Side-chain swaps in a minibinder against a cation transport ATPase

The target is a cation transport ATPase from Pasteurellaceae, possibly a single domain of it.

Target sequence: MAIKLQLDGLHCSNCVKSVEKVLNAVSGVTQAIVTLENQTAIVEGDVDAEDLIAAVEDIGFEAKLA

Starting binder sequence: SEIEDVIDDMVDVIKEIDGEVGEIAKDMFYKLLEAGELTFDTIVATTRETTRLLTERNGDTEEVRAAIKRFRKLTRKLIHLVNP

Backbone model:
Amino acid sequence: MAIKLQLDGLHCSNCVKSVEKVLNAVSGVTQAIVTLENQTAIVEGDVDAEDLIAAVEDIGFEAKLA
Amino acid sequence: SEIEDVIDDMVDVIKEIDGEVGEIAKDMFYKLLEAGELTFDTIVATTRETTRLLTERNGDTEEVRAAIKRFRKLTRKLIHLVNP
């Protein structure tokens, strides 16, 4: 089951890499793909959306469940 | 350097709320920088510890939440500088 997040503050490709790295580091995540054009993340794994949102916010971006 | 400028700005944001937490954050970031260990992982860990300490000592107030938000935006800038 995939979790879809709406992100905010992604304005460059390095932002995408940072968000993907922090999402992939969350325990239980098997895949995280971030798309810059619509600022979304698709995250697969056995993980709570709140943990994903917190990880993204820790590095200065906004996230909410899409 | 630009990295040091961002670290100084980050520390200043924290010192506005709590000078002691600000000094702890400064020591943590600069020790990492001087050791060549300022990386994505260490920046994230240090940011998390700094924000935890700030909230623990000062409470979850509007002022503290605003400072943490500004601190996290500077964290983003620092990450970009070390991992362009």

All structures and outcomes here are model predictions, and none has been checked by experiment.

Problem: The starting binder is the first baseline. Can I order its Lys73Arg/Arg76Gln mutant without worrying about losing binding?

Solution: No, binding is predicted to drop. On binder helix 4, Lys73 only grazes target Gly60, while Arg76 hydrogen-bonds to the backbone of target Gly9 and rests against Gly60 and Phe61. The mutant cannot be placed reliably. Shorter, uncharged glutamine may serve this loop site poorly, though either swap could be responsible.

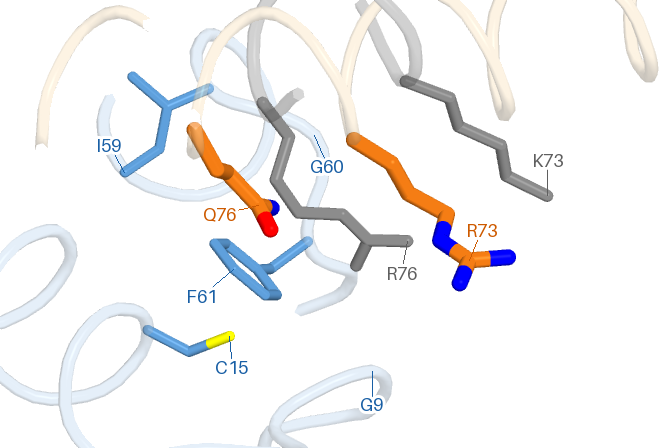
Arg76Gln and Lys73Arg near target Gly9, Gly60 and Phe61, with old side chains gray, new ones orange and target residues blue. In every panel, a dashed line is a polar contact in that particular model; some don't hold up in repeat predictions, and the text doesn't count them.

Problem: Would Arg72Trp/Arg76Lys be preferred over the baseline for engaging the target?

Solution: No, the baseline is predicted to bind far better. Arg72, on binder helix 4, lies against target Glu57 and Asp58, forming a salt bridge with the latter. The mutant's position is uncertain. Lysine keeps the charge at 76, so a bulky indole beside target acids is the likelier problem.

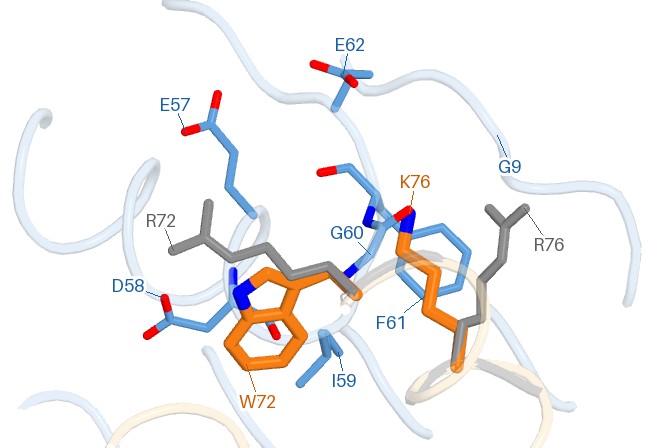
Arg72Trp and Arg76Lys overlaid on the baseline pose, near target Gly9, Glu57 and Asp58.

Problem: Should Arg48Phe/Lys69Arg be avoided?

Solution: Yes, predicted binding falls sharply. Arg48, on binder helix 3, forms a salt bridge with target Asp58, whereas Lys69 on helix 4 just brushes target Glu62. No dependable complex emerges. Phenylalanine cannot pair with a carboxylate, which may explain the loss, but neither swap is tried alone.

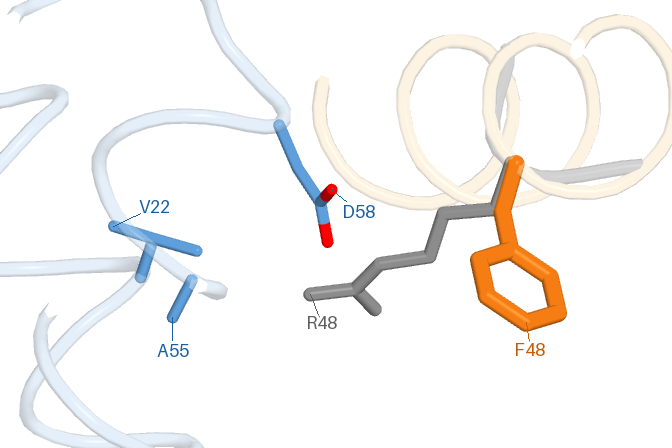
Arg48Phe overlaid on the baseline pose, near target Val22, Ala55 and Asp58.

Problem: Can I order Arg72Gln/Arg76Gln without risking binding?

Solution: No, expect a large drop. The swaps remove the positive charges facing target Asp58 and the Gly9 backbone, and the model cannot settle on an arrangement. Arg76Gln now appears in two weaker mutants, which casts suspicion on it without isolating it.

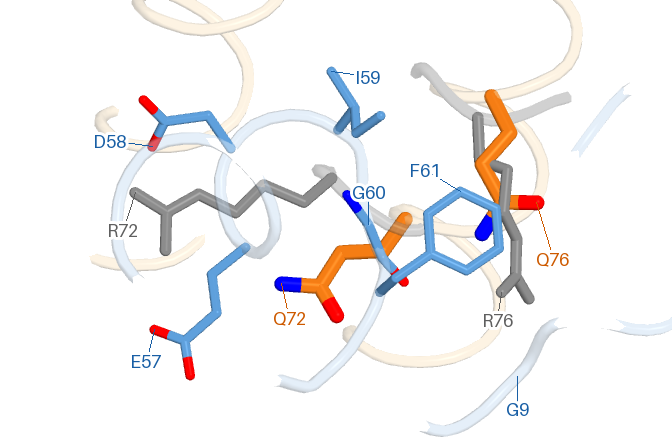
Arg72Gln and Arg76Gln near target Gly9, Glu57, Asp58 and Phe61.

Problem: Would Arg72Ile be preferred over the baseline?

Solution: No, the baseline is predicted to bind much better. The arginine's contacts with target Glu57 and Asp58 give way to an uncertain fit. Branched, nonpolar isoleucine offers no hydrogen bonds, suggesting that this acidic end of a target helix needs a polar partner.

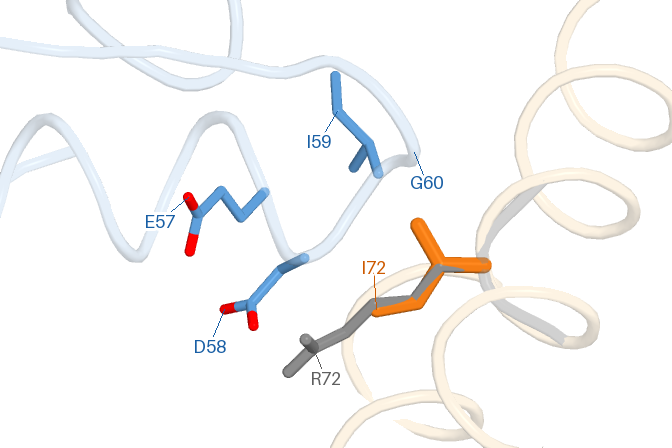
Arg72Ile overlaid on the baseline pose, near target Glu57 and Asp58.

Problem: Should Pro84Leu be avoided?

Solution: Not necessarily; it is predicted to be about neutral. The binder's last residue only skims target Asn14 as proline and makes no lasting contact as leucine, so little seems to depend on this side chain. Pro84 stays.

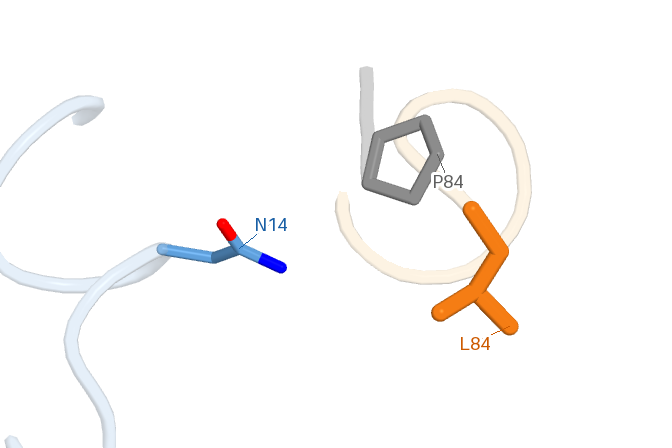
Pro84Leu near target Asn14.

Problem: Can I order Val11Ala/Arg76Lys without fear of losing binding?

Solution: Yes, binding is predicted to improve, and both swaps enter the baseline. Binder Lys76 reproduces the arginine's hydrogen bond to the target Gly9 backbone and its fit against Gly60 and Phe61. Position 11, on binder helix 1, has no regular target contact before or after. The contacts do not explain the gain.

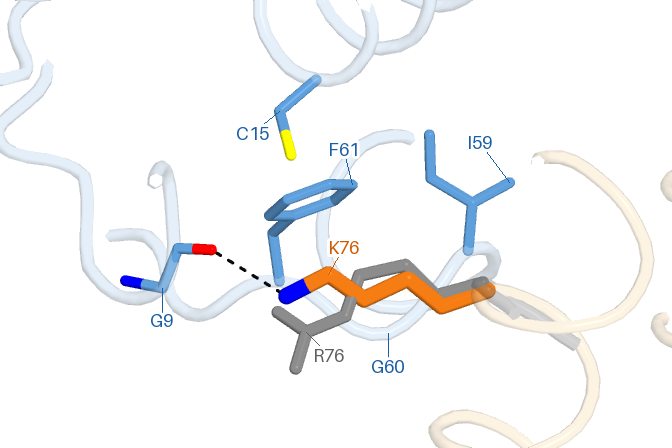
Arg76Lys near target Gly9, Gly60 and Phe61.

Problem: Would Phe40Met/Lys73Pro be preferred over the new baseline?

Solution: No, the baseline wins by a wide predicted margin. Phe40, on binder helix 3, lies against target Ser18 and Lys21, while Lys73 is marginal. The mutant finds no trustworthy placement. Methionine gives up the flat ring and proline tends to disrupt helices, so either could be at fault.

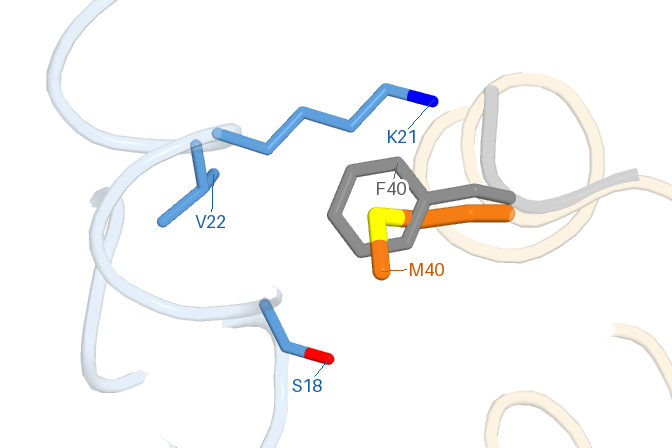
Phe40Met overlaid on the baseline pose, near target Ser18, Lys21 and Val22.

Problem: Should Val44Tyr/Lys73His be avoided?

Solution: Yes, computed binding drops steeply. Val44, on binder helix 3, makes a hydrophobic contact with target Ile59, and the mutant's docking is unclear. Tyrosine may be too large for that spot, although histidine's effect beside target Gly60 cannot be separated out.

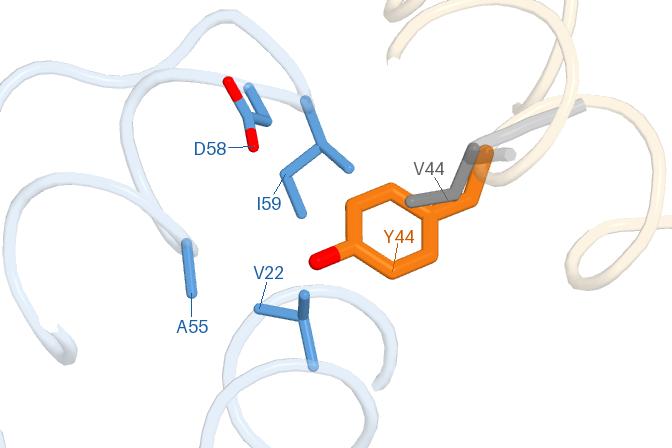
Val44Tyr near target Val22, Asp58 and Ile59.

Problem: Can I order Arg72Gln alone without worrying about binding?

Solution: Yes, binding is expected to improve, and the swap joins the baseline. Glutamine still lies against target Glu57 and Asp58, but loses the arginine's salt bridge to Asp58 and hydrogen bond to the Glu57 backbone. Binder Arg48 also stops nestling against Asp58. These losses do not explain a gain, but they suggest that position 72 can do without charge if it stays polar. Arg76Gln now looks the likelier cause of the earlier Arg72Gln/Arg76Gln drop, though the baseline has changed since.

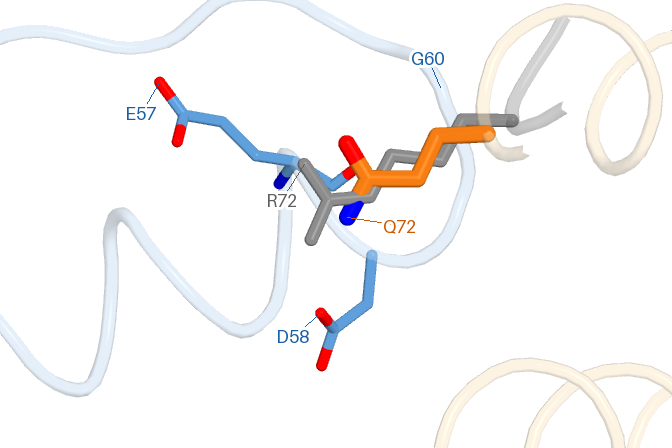
Arg72Gln near target Glu57, Asp58 and Gly60.

Problem: Would Lys76Met/Asn83Thr be preferred over the baseline?

Solution: No, the baseline is modelled to bind far better, and the mutant has no well-defined position. Methionine resembles lysine in shape but cannot donate the hydrogen bond to target Gly9. Asn83, in the binder's tail, hardly reaches target Asn14, making position 76 the stronger suspect.

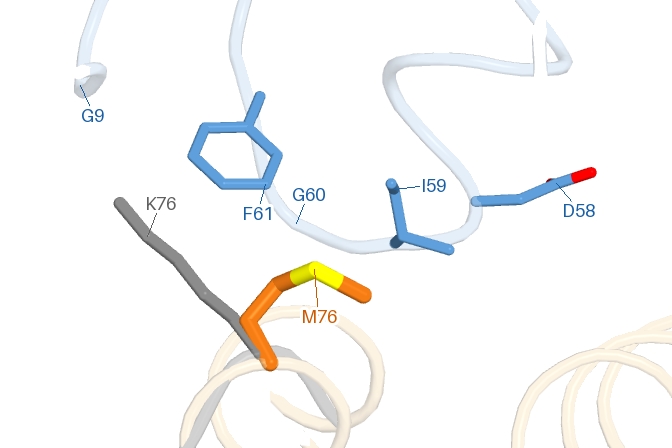
Lys76Met overlaid on the baseline pose, near target Gly9, Gly60 and Phe61.

Problem: Should Phe40Tyr be avoided?

Solution: Yes, predicted binding drops heavily. One added hydroxyl turns the ring's contact with target Ser18 and Lys21 into an unresolved fit. The site may lack room for that group, or bury it without a hydrogen-bond partner.

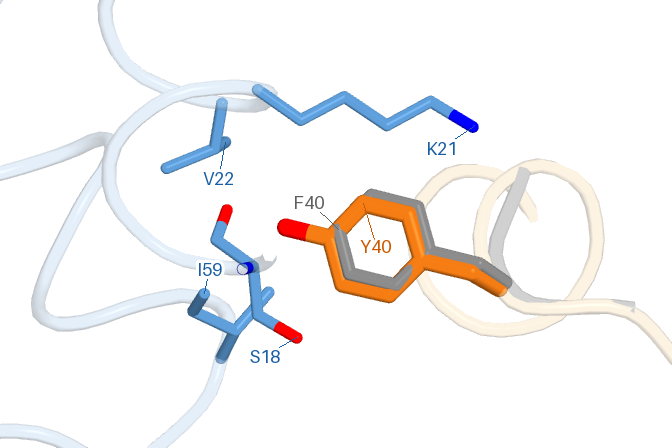
Phe40Tyr overlaid on the baseline pose, near target Ser18, Lys21 and Val22.

Problem: Can I order Phe40Lys/Asn83Lys without losing binding?

Solution: No, a large loss is predicted, with no reliable complex. Lysine at binder position 40 replaces the ring with a positive charge near target Lys21, plausibly costing packing and adding repulsion. The swap at 83, near target Asn14, may also contribute.

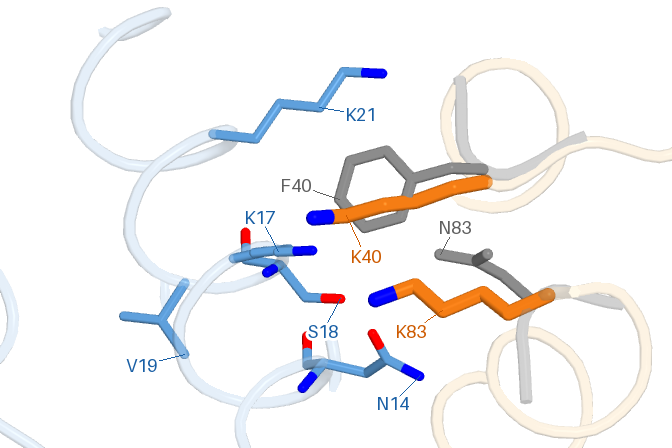
Phe40Lys and Asn83Lys overlaid on the baseline pose, near target Asn14, Ser18 and Lys21.

Problem: Would Lys73Tyr/Lys76Met be preferred over the baseline?

Solution: No, the baseline is predicted to be much stronger, and the mutant's orientation is in doubt. Binder Lys73 lightly touches target Gly60 and Glu62, so tyrosine removes a charge near an acid. Methionine at 76 again cannot donate to target Gly9. Both changes could hurt.

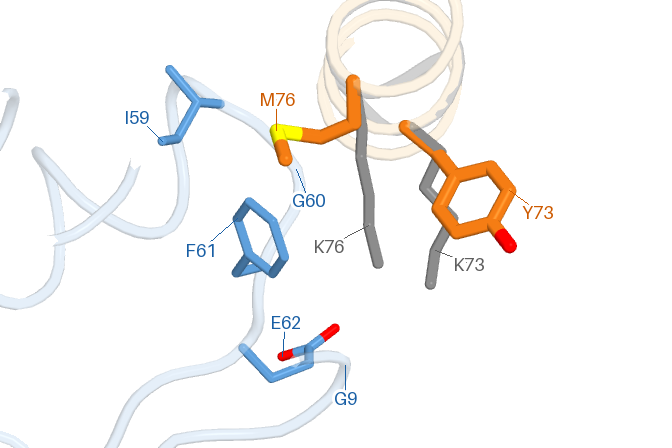
Lys73Tyr and Lys76Met overlaid on the baseline pose, near target Gly9, Gly60 and Glu62.

Problem: Should Ile17Val/Thr51Met be avoided?

Solution: No, it greatly boosts predicted binding, and both swaps join the baseline. Thr51, on binder helix 3, has no stable target contact, but the longer methionine reaches target Asp58 and lies against it. Position 17, on binder helix 1, makes no steady contact either way. The added packing is a plausible cause, though Ile17Val could help indirectly.

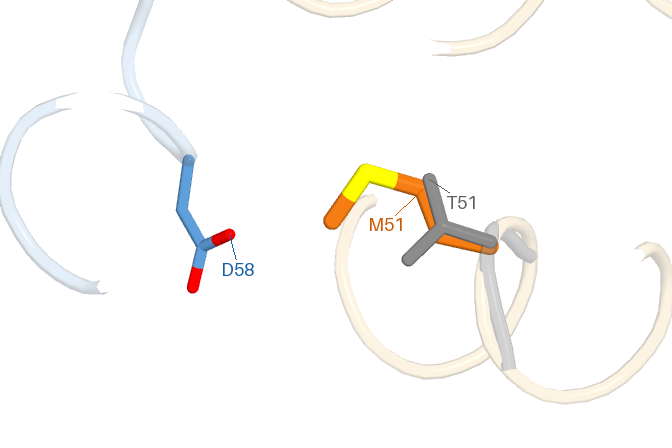
Thr51Met near target Asp58.

Problem: Can I order Lys76Leu/Asn83Leu without risking binding?

Solution: No, binding is expected to fall a long way, and the model cannot place the mutant with assurance. Leucine at 76 might cover target Phe61 but cannot hydrogen-bond to Gly9. That probably matters more than losing binder Asn83's faint contact with target Asn14.

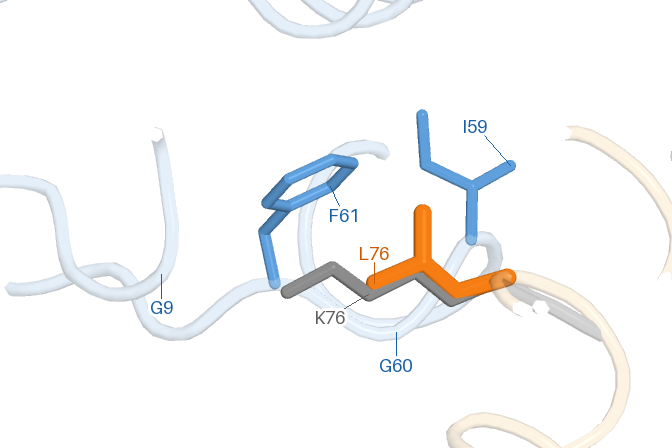
Lys76Leu overlaid on the baseline pose, near target Gly9, Gly60 and Phe61.

Problem: Would Lys76Arg be preferred over the baseline?

Solution: No, the two are predicted to bind about equally, so Lys76 stays. Arginine keeps the hydrogen bond to target Gly9 and the contacts with Gly60 and Phe61, and also leans on Gly9. Either long, positive donor seems to suit, hinting that Val11Ala contributed to the earlier gain.

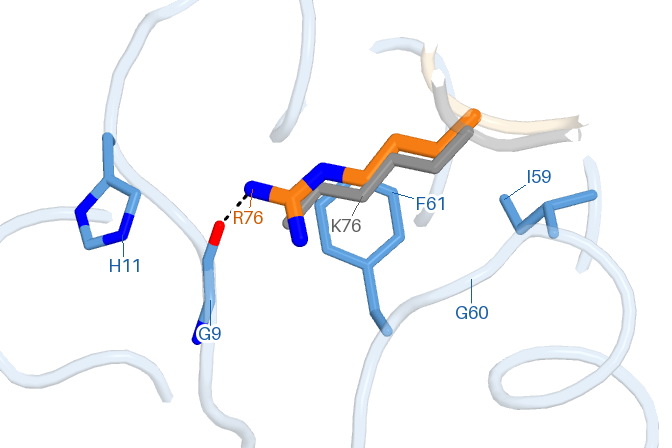
Lys76Arg near target Gly9, Gly60 and Phe61.

Problem: Should Val44Thr/Lys76Tyr be avoided?

Solution: Yes, modelled binding drops severely, leaving no credible arrangement. Threonine puts a hydroxyl where binder Val44 meets the hydrophobic target Ile59. Tyrosine puts a rigid, neutral ring where lysine reaches target Gly9. Either could account for the loss.

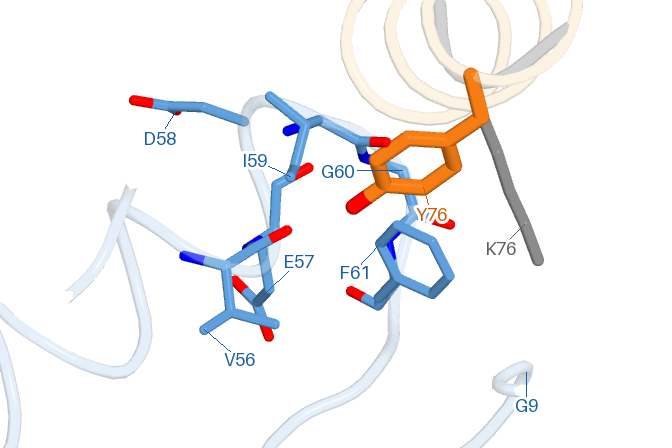
Lys76Tyr overlaid on the baseline pose, near target Gly9, Gly60 and Phe61.

The best design carries Val11Ala/Ile17Val/Thr51Met/Arg72Gln/Arg76Lys. It is predicted to bind far better than the start, with a confidently modelled interface.

Final binder sequence: SEIEDVIDDMADVIKEVDGEVGEIAKDMFYKLLEAGELTFDTIVATTRETMRLLTERNGDTEEVRAAIKRFQKLTKKLIHLVNP

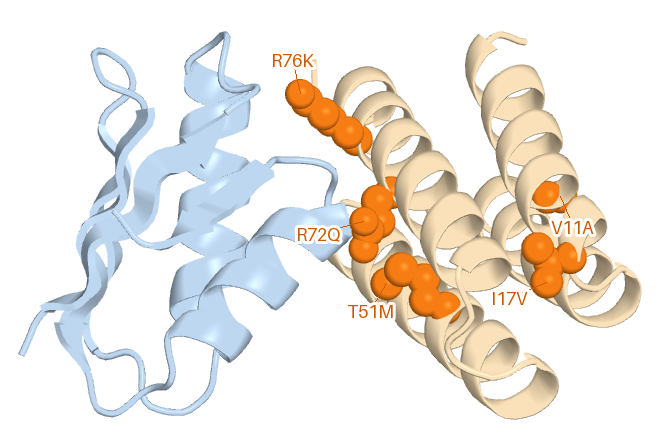
The final complex, with the target pale blue, the binder pale orange and the changed side chains as orange spheres.

The predictions favor a binder that presents helices 3 and 4, with nonpolar groups at key spots: Phe40 against target Ser18 and Lys21, Val44 and Ile79 against target Ile59, and Met51 against target Asp58. They favor lysine or arginine at binder position 76, donating to the target Gly9 backbone. At 72 they favor polar glutamine, which in the final model hydrogen-bonds to the target Glu57 backbone.

Complementary charges complete that model: binder Asp41 pairs with target Lys21, Arg48 with Asp58, Lys69 with Glu57, and Lys73 with Glu62. Binder Lys73 also hydrogen-bonds to the target Gly60 backbone, and the backbone of binder Pro84 to target Asn14, although leucine is tolerated at 84.

The predictions argue most directly against tyrosine at binder position 40 and isoleucine at 72. On evidence from paired swaps only, they also discourage other replacements of Phe40, uncharged residues at 76, bulk at 72, bulk or polarity at 44, phenylalanine at 48 and proline within helix 4.